The target was a putative L-fucose mutarotase from Mobilicoccus, possibly a single domain of it. The site was an acidic surface of helix, strand and loop, with a hydrophobic patch and exposed backbone.

Target sequence: MLRHIPSVLSPDLVKALMEMGEGDEIVLGEAGLPAHSVHPQVLRADGVEIVDLLAAVLELMPLDMTSDEQVILLGDDDGNPPPSWERYEPLFAGDVEVAALPRAGFYENMVGAAVVVVTGTRERGSSIVLRKGALD

Starting antibody Fv: VH: QVQLQQSGDDLVKPGASVKLSCKASGYTFTDYHMDWIKQRPGQGLEWIGRINPYTGYAYYNEIFKGKATLTVDISSSTAYIQLSSLSSEDSAVYFCARITLFNKRLDYWGQGTSVTVSS VL: DIQMTQSPASLSASVGETVTITCRTSGDIGNGVAWYQQKQGKSPQLLVYNTKNLADGVPSRFSGSGSVTQYTLKISSLQPEDFGNYYCQHDKKSFLTFGGGTKVEIK

This is the structural model for those sequences.
């Protein structure tokens, strides 16, 4: 155990966050996410909810404020955000740029992520992508 | 259902401070950010700043730094703006408005509070 | 540091006419423009967000369009309740900005 590291973060996830470069993306995925068939680096956070994992990741990982979007949601076919966004929004600073992708586009984007984390969250459309930035 | 009820109009002296309130109802106060907007008589809309009620963190349009202070009281679902060192240029209607970070739209507005600075 | 220029500052039109309001930006803001209507003595109301999406309850005679640096609000078949002030807005890079406004008056 280390001081200041949220206990919900596994050692492998902390390592992955440290290894990510600026502009790299991490996916926090619902339990049904087809991560293993789409991405070579999958971490498991079984029994952890995305909202709790998201809060912990945001304590450690800065967002890439130089990019057009820092957050990508799994949206519906009309580009509407998922209901889960309402619970995630308070965790973000007011200057964050958020986009939503329909399911096919979300999975396509996931191929390029640095790491995919599969969680215990069963709610459909709860998956979220974060883009890592520079400290400061 | 969503309603932002602002405090009553105020007449104040130059150099004084005023604190305006915006009480939210019909939604979970901490789930959305809150913006404040100024409108001088016969003029357009000017953004003052944004506060996250969940964290209490606020940030401001540069021209309002030192003039405006945004705070919240979660227990009463109320947002506040304090305006300091008032001058005639601060005479305006002040609106609170709820903002969602997805598409950055101000979807619900309070009725506005008129502040008049008289010499 | 994106500047917005809204035109015209005012216009006069008759009921049933089609009017167009334009908002130009100093740099590319994508599809982040919103439009608001403010009737005299009232608070603003959201009409359009993300450039072209109508807010709930807004009549289909309102439409938004544009990209890159030029955005347009169109009011087809103007109705008596449509007279008032209109503002464009964007929020990008920690900075929310309104256009200068357009007053739509009855001819």

All structures and binding outcomes here came from computation, and none was measured. Numbering is sequential along each chain. Antibody residues are marked HC (heavy chain) or LC (light chain), and unmarked residues are the target's. Each design was built on and compared with the template, the best design up to that point.

## Design 1

HC Y59→F changed a CDR-H2 residue that lay against G94 and D95. Predicted affinity fell sharply, with no reliable pose, and the starting design remained the template. Only a hydroxyl had been removed, suggesting that this polar loop needed a hydrogen-bonding group beside it.

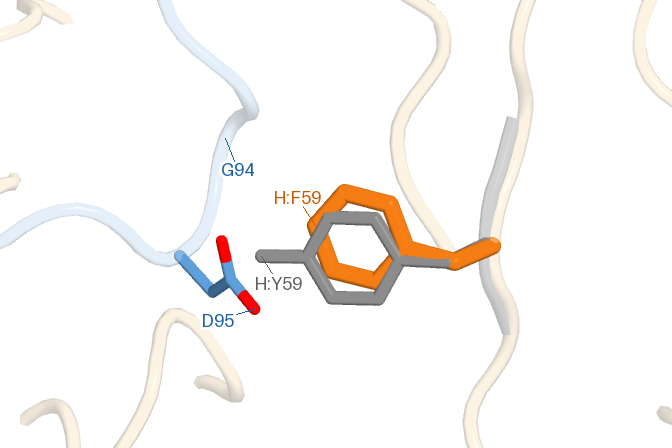
HC Y59→F overlaid on the earlier pose near G94 and D95, with the old side chain gray, the new one orange and target residues blue. These views use one predicted model apiece and draw its polar contacts as dashes; the description keeps to bonds found in a majority of the models.

## Design 2

LC G32→K added a side chain in CDR-L1, where glycine had made no consistent contact. The design was more likely to bind, by the model, and became the template. The lysine hydrogen-bonded to the V98 backbone, and its charge probably suited the acidic surroundings. The gain came despite losing HC H33's bond to the F92 backbone and HC K104's salt bridge with E97.

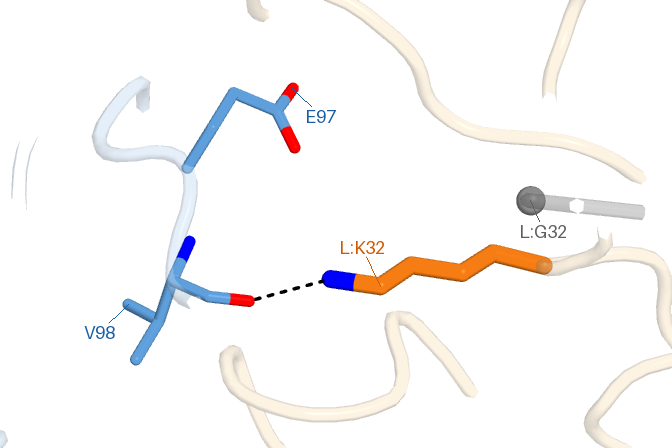
LC G32→K beside E97 and V98.

## Design 3

HC T100→E + HC N103→F + LC K92→R + LC K93→R altered both CDR3 loops. HC T100 had grazed E89, and HC N103 had no lasting partner. LC K92 had brushed D68 and E97, while LC K93 bonded to E97 through its own backbone.

The set was predicted to boost binding greatly and became the template. HC E100 hydrogen-bonded to W85, despite lying near the like-charged E89, and HC F103 rested on P81. LC R92 formed a salt bridge with D68 and lay against E97. LC R93 kept the backbone bond, packed against M65 and E97, and hydrogen-bonded to the M65 and S67 backbones. Broader polar and hydrophobic contact probably helped, but no single substitution could be credited.

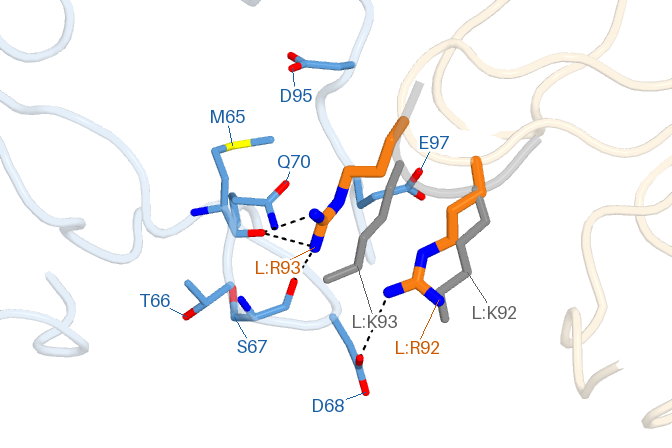
LC K92→R + LC K93→R near M65, S67, D68 and E97.

## Design 4

HC Y54→W + HC I99→Y + LC R92→K + LC R93→Q replaced a CDR-H2 ring lying on P90 and L91, a CDR-H3 residue skimming E89, and the arginines engaging D68, E97 and the M65–S67 loop. These were expected to hurt severely, yielded no trustworthy pose and were dropped. Added heavy-chain bulk or reduced positive charge could each have been responsible.

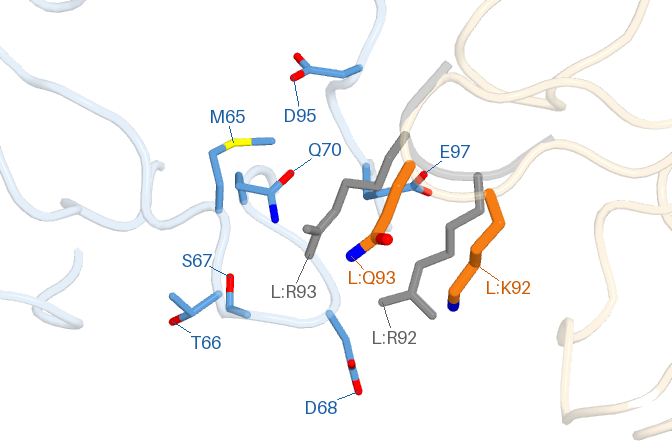
LC R92→K + LC R93→Q overlaid on the earlier pose near M65, S67, D68 and E97.

## Design 5

HC D31→N neutralized a CDR-H1 charge close to the similarly negative E86. Predicted affinity held about level, and the template stayed. The asparagine packed against and hydrogen-bonded to E86, but HC R50 lost its bond to the G94 backbone, and HC Y59 its contacts with A93 and D95. Those losses may have offset the local gain.

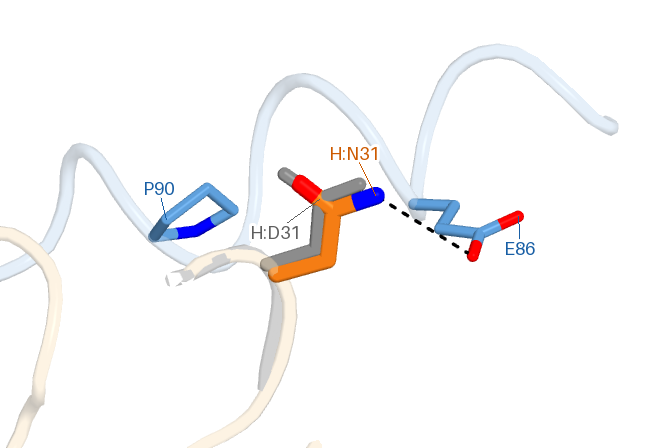
HC D31→N beside E86 and P90.

## Design 6

HC L101→T + HC F103→N + LC D91→I changed a leucine that met E89 through packing and a backbone hydrogen bond, the ring on P81, and a CDR-L3 residue just reaching E97. By the model, this design was far less likely to bind. It had no dependable pose and was discarded. Making CDR-H3 less hydrophobic was one plausible cause, although earlier templates had tolerated HC N103.

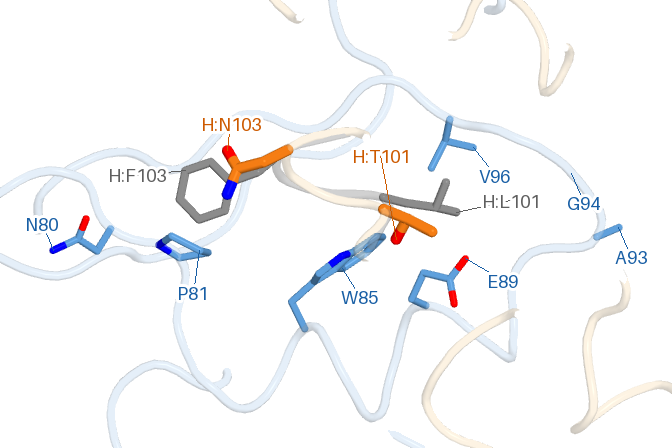
HC L101→T + HC F103→N near P81, W85, E89 and G94.

## Design 7

LC R93→K reverted the arginine that contacted M65, S67 and E97. It was predicted to make little difference and was not kept. The lysine retained only the backbone bond to E97. Contacts shifted elsewhere, with HC K104 gaining a salt bridge to D95 while HC R50 and HC Y59 lost hydrogen bonds. The arginine's reach to the M65–S67 loop therefore seemed dispensable.

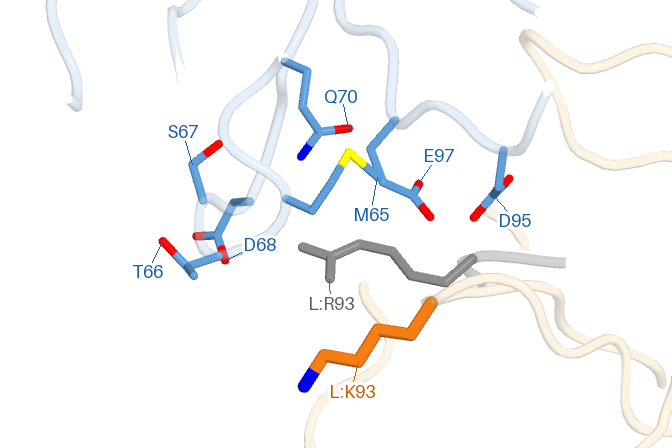
LC R93→K near M65, S67 and E97.

## Design 8

HC F102→V shortened the CDR-H3 side chain nestled among L73, P81, W85, V98, A99 and A100. Predicted affinity plunged, no convincing pose emerged, and phenylalanine stayed. Valine, though hydrophobic, was probably too small to fill this patch.

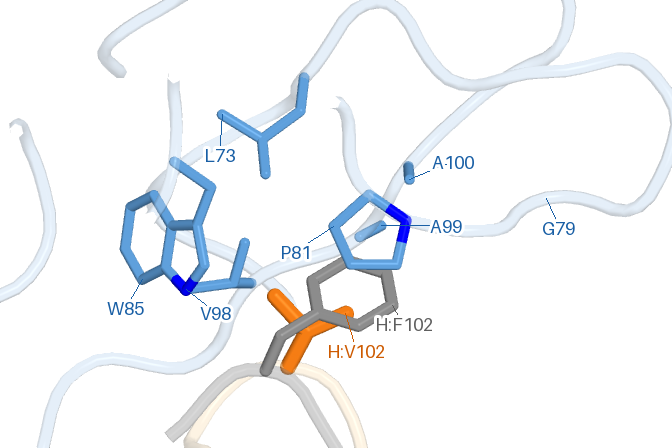
HC F102→V among L73, P81, W85, V98, A99 and A100.

## Design 9

HC F103→I replaced the neighboring ring, which rested on P81. This was expected to hurt greatly and was rejected, with no reliable pose. A flat ring stacks well on proline, but lost stacking was an incomplete explanation, since asparagine had once been tolerated here. Isoleucine's branching near the backbone may also have distorted the loop.

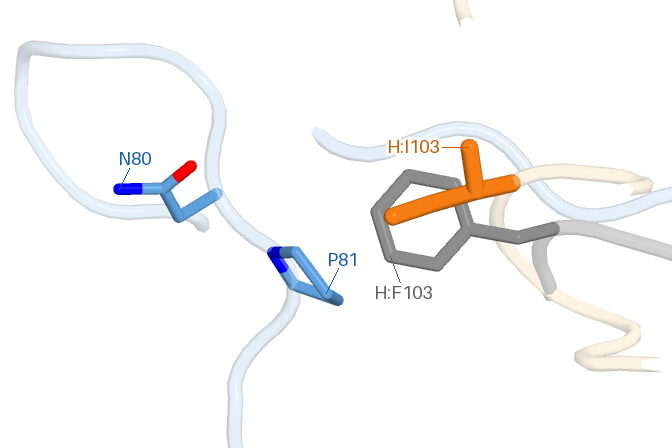
HC F103→I beside N80 and P81.

## Design 10

HC D31→L + HC Y54→W + HC K104→A + LC S94→R touched both chains. HC D31 had sat near E86, and HC Y54 on P90 and L91. HC K104 had bonded to the V96 backbone and paired with E97, while CDR-L3's LC S94 had bonded to the G94 and D95 backbones.

The combination was predicted to diminish binding drastically, gave no credible pose and was abandoned. Losing the lysine's polar contacts or crowding the site with larger side chains could have explained it.

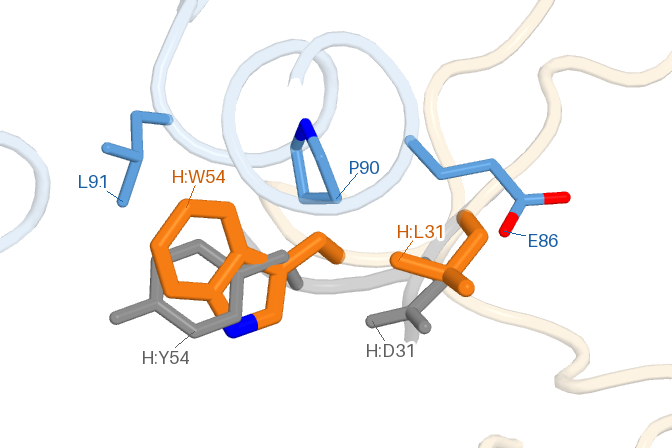
HC D31→L + HC Y54→W near E86, P90 and L91.

## Design 11

HC D31→E + HC R50→S + HC F102→S + LC R93→K changed the acid near E86, a CDR-H2 arginine bonded to the G94 backbone, the ring in the hydrophobic patch, and the arginine at the M65–S67 loop. Predicted affinity fell steeply, the pose was unresolved, and the template stood. LC R93→K had been neutral alone, whereas design 8 made losing HC F102 a likely contributor.

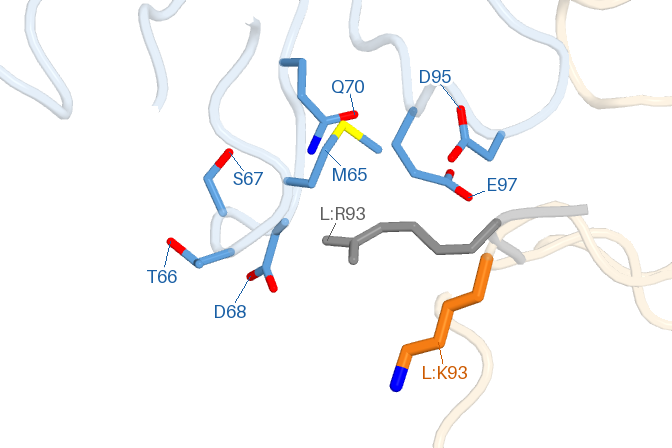
LC R93→K overlaid on the earlier pose near M65, S67 and E97.

## Design 12

LC S94→A removed the hydroxyl from a residue that packed against D95 and hydrogen-bonded to the G94 and D95 backbones. The substitution was expected to help and entered the template. Alanine kept only the packing, so the contacts did not explain the gain. Perhaps the serine's bonds had not repaid the cost of removing water from its hydroxyl.

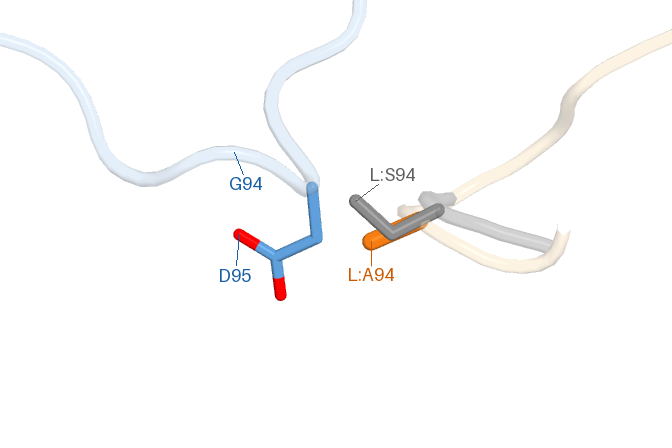
LC S94→A beside G94 and D95.

## Design 13

HC Y54→K exchanged the ring on P90 and L91 for a flexible, charged chain. The model rated it less likely to bind, and tyrosine was retained. Lysine still touched both residues but probably covered their nonpolar surface less well. HC R50 also left G94 for a salt bridge with D95, and HC Y59 lost its bond to D95.

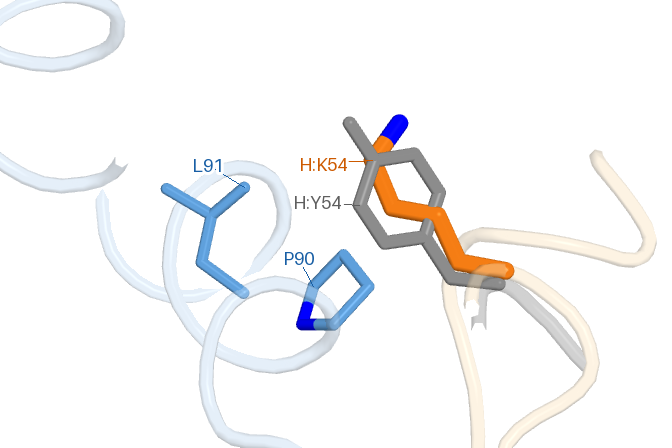
HC Y54→K against P90 and L91.

## Design 14

HC Y32→K + HC H33→F + HC Y57→E changed a CDR-H1 tyrosine hydrogen-bonded to E86, the adjacent histidine on G94, and a CDR-H2 residue without a stable partner. Predicted affinity rose, making this the template. HC K32 formed a salt bridge with E89, HC F33 spread across E89, A93 and G94, and HC E57 stayed unengaged. HC Y59 moved its hydrogen bond from D95 to the G94 backbone. Charge pairing and broader packing plausibly helped, though neither was tested alone.

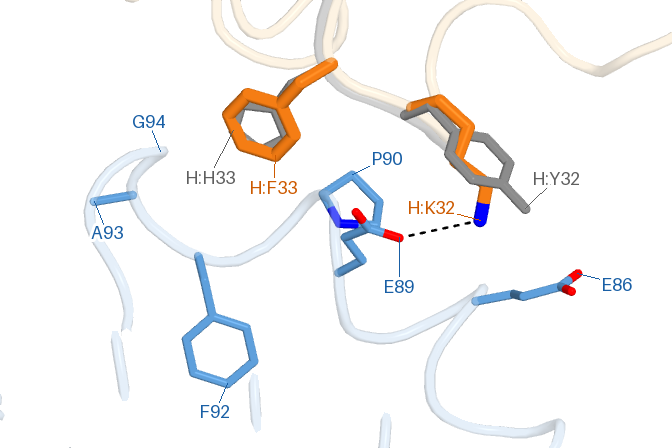
HC Y32→K + HC H33→F near E86, E89, A93 and G94.

## Design 15

HC F33→Y + HC F102→S + HC K104→R altered the ring over E89, A93 and G94, the ring in the hydrophobic patch, and the lysine engaging V96 and E97. Together they were predicted to diminish binding heavily, left no reliable pose and were set aside. Emptying the patch was again the leading suspect, so the other substitutions could not be judged.

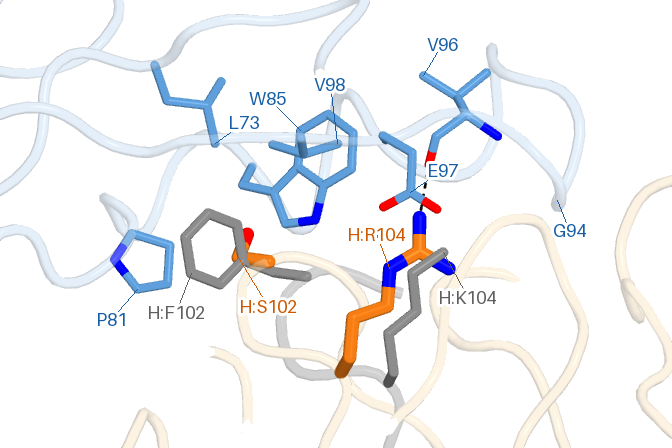
HC F102→S + HC K104→R near L73, W85, V96 and E97.

## Design 16

HC D31→S replaced an aspartate that now only skimmed E86, E89 and P90. Predicted affinity was essentially unchanged, and the template was kept. Serine made the same faint contacts, consistent with a peripheral position.

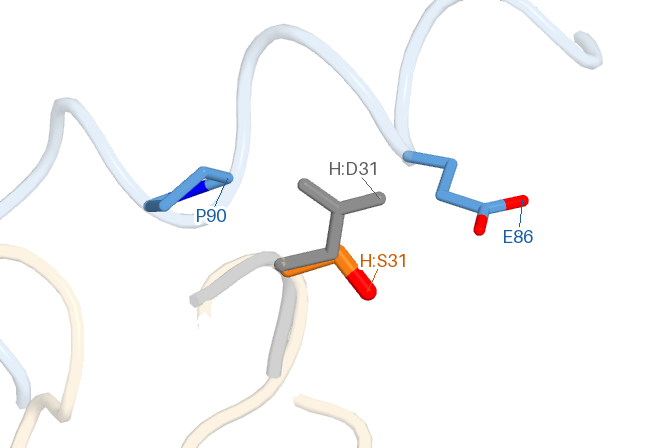
HC D31→S beside E86 and P90.

## What the predictions favored

Design 14, which included the substitutions from designs 2, 3 and 12, was the best overall. By the model, it was far more likely to bind than the starting antibody, and its interface was predicted with confidence.

Final sequence: VH: QVQLQQSGDDLVKPGASVKLSCKASGYTFTDKFMDWIKQRPGQGLEWIGRINPYTGEAYYNEIFKGKATLTVDISSSTAYIQLSSLSSEDSAVYFCARIELFFKRLDYWGQGTSVTVSS VL: DIQMTQSPASLSASVGETVTITCRTSGDIGNKVAWYQQKQGKSPQLLVYNTKNLADGVPSRFSGSGSVTQYTLKISSLQPEDFGNYYCQHDRRAFLTFGGGTKVEIK

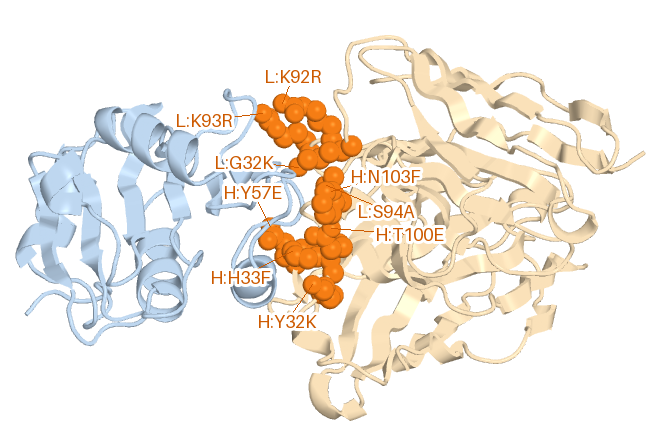
The final complex, with the target pale blue, the antibody pale orange and side chains differing from the start as orange spheres.

The predictions favored an aromatic core: HC F102 in the patch around L73, W85 and V98, HC F103 on P81, HC Y54 on P90 and L91, and HC Y59, with its hydroxyl, at G94. HC F33 and HC L101 added nonpolar cover over E89 and G94, though neither was varied alone.

Around that core, the favored design met acids and exposed backbone with basic residues: HC K32 at E89, HC K104 at E97, LC R92 at D68, HC R50 at G94 and LC K32 at V98. Of these, only LC K32 was shown separately to improve predicted binding. Alanine was preferred to serine at LC 94, LC 93 accepted lysine or arginine, and HC 31 tolerated small polar residues.

The predictions argued against shrinking HC F102, placing isoleucine at HC 103, removing the HC Y59 hydroxyl, or putting lysine on the nonpolar surface under HC 54. Tryptophan at HC 54 also warranted caution, though it appeared only in combinations.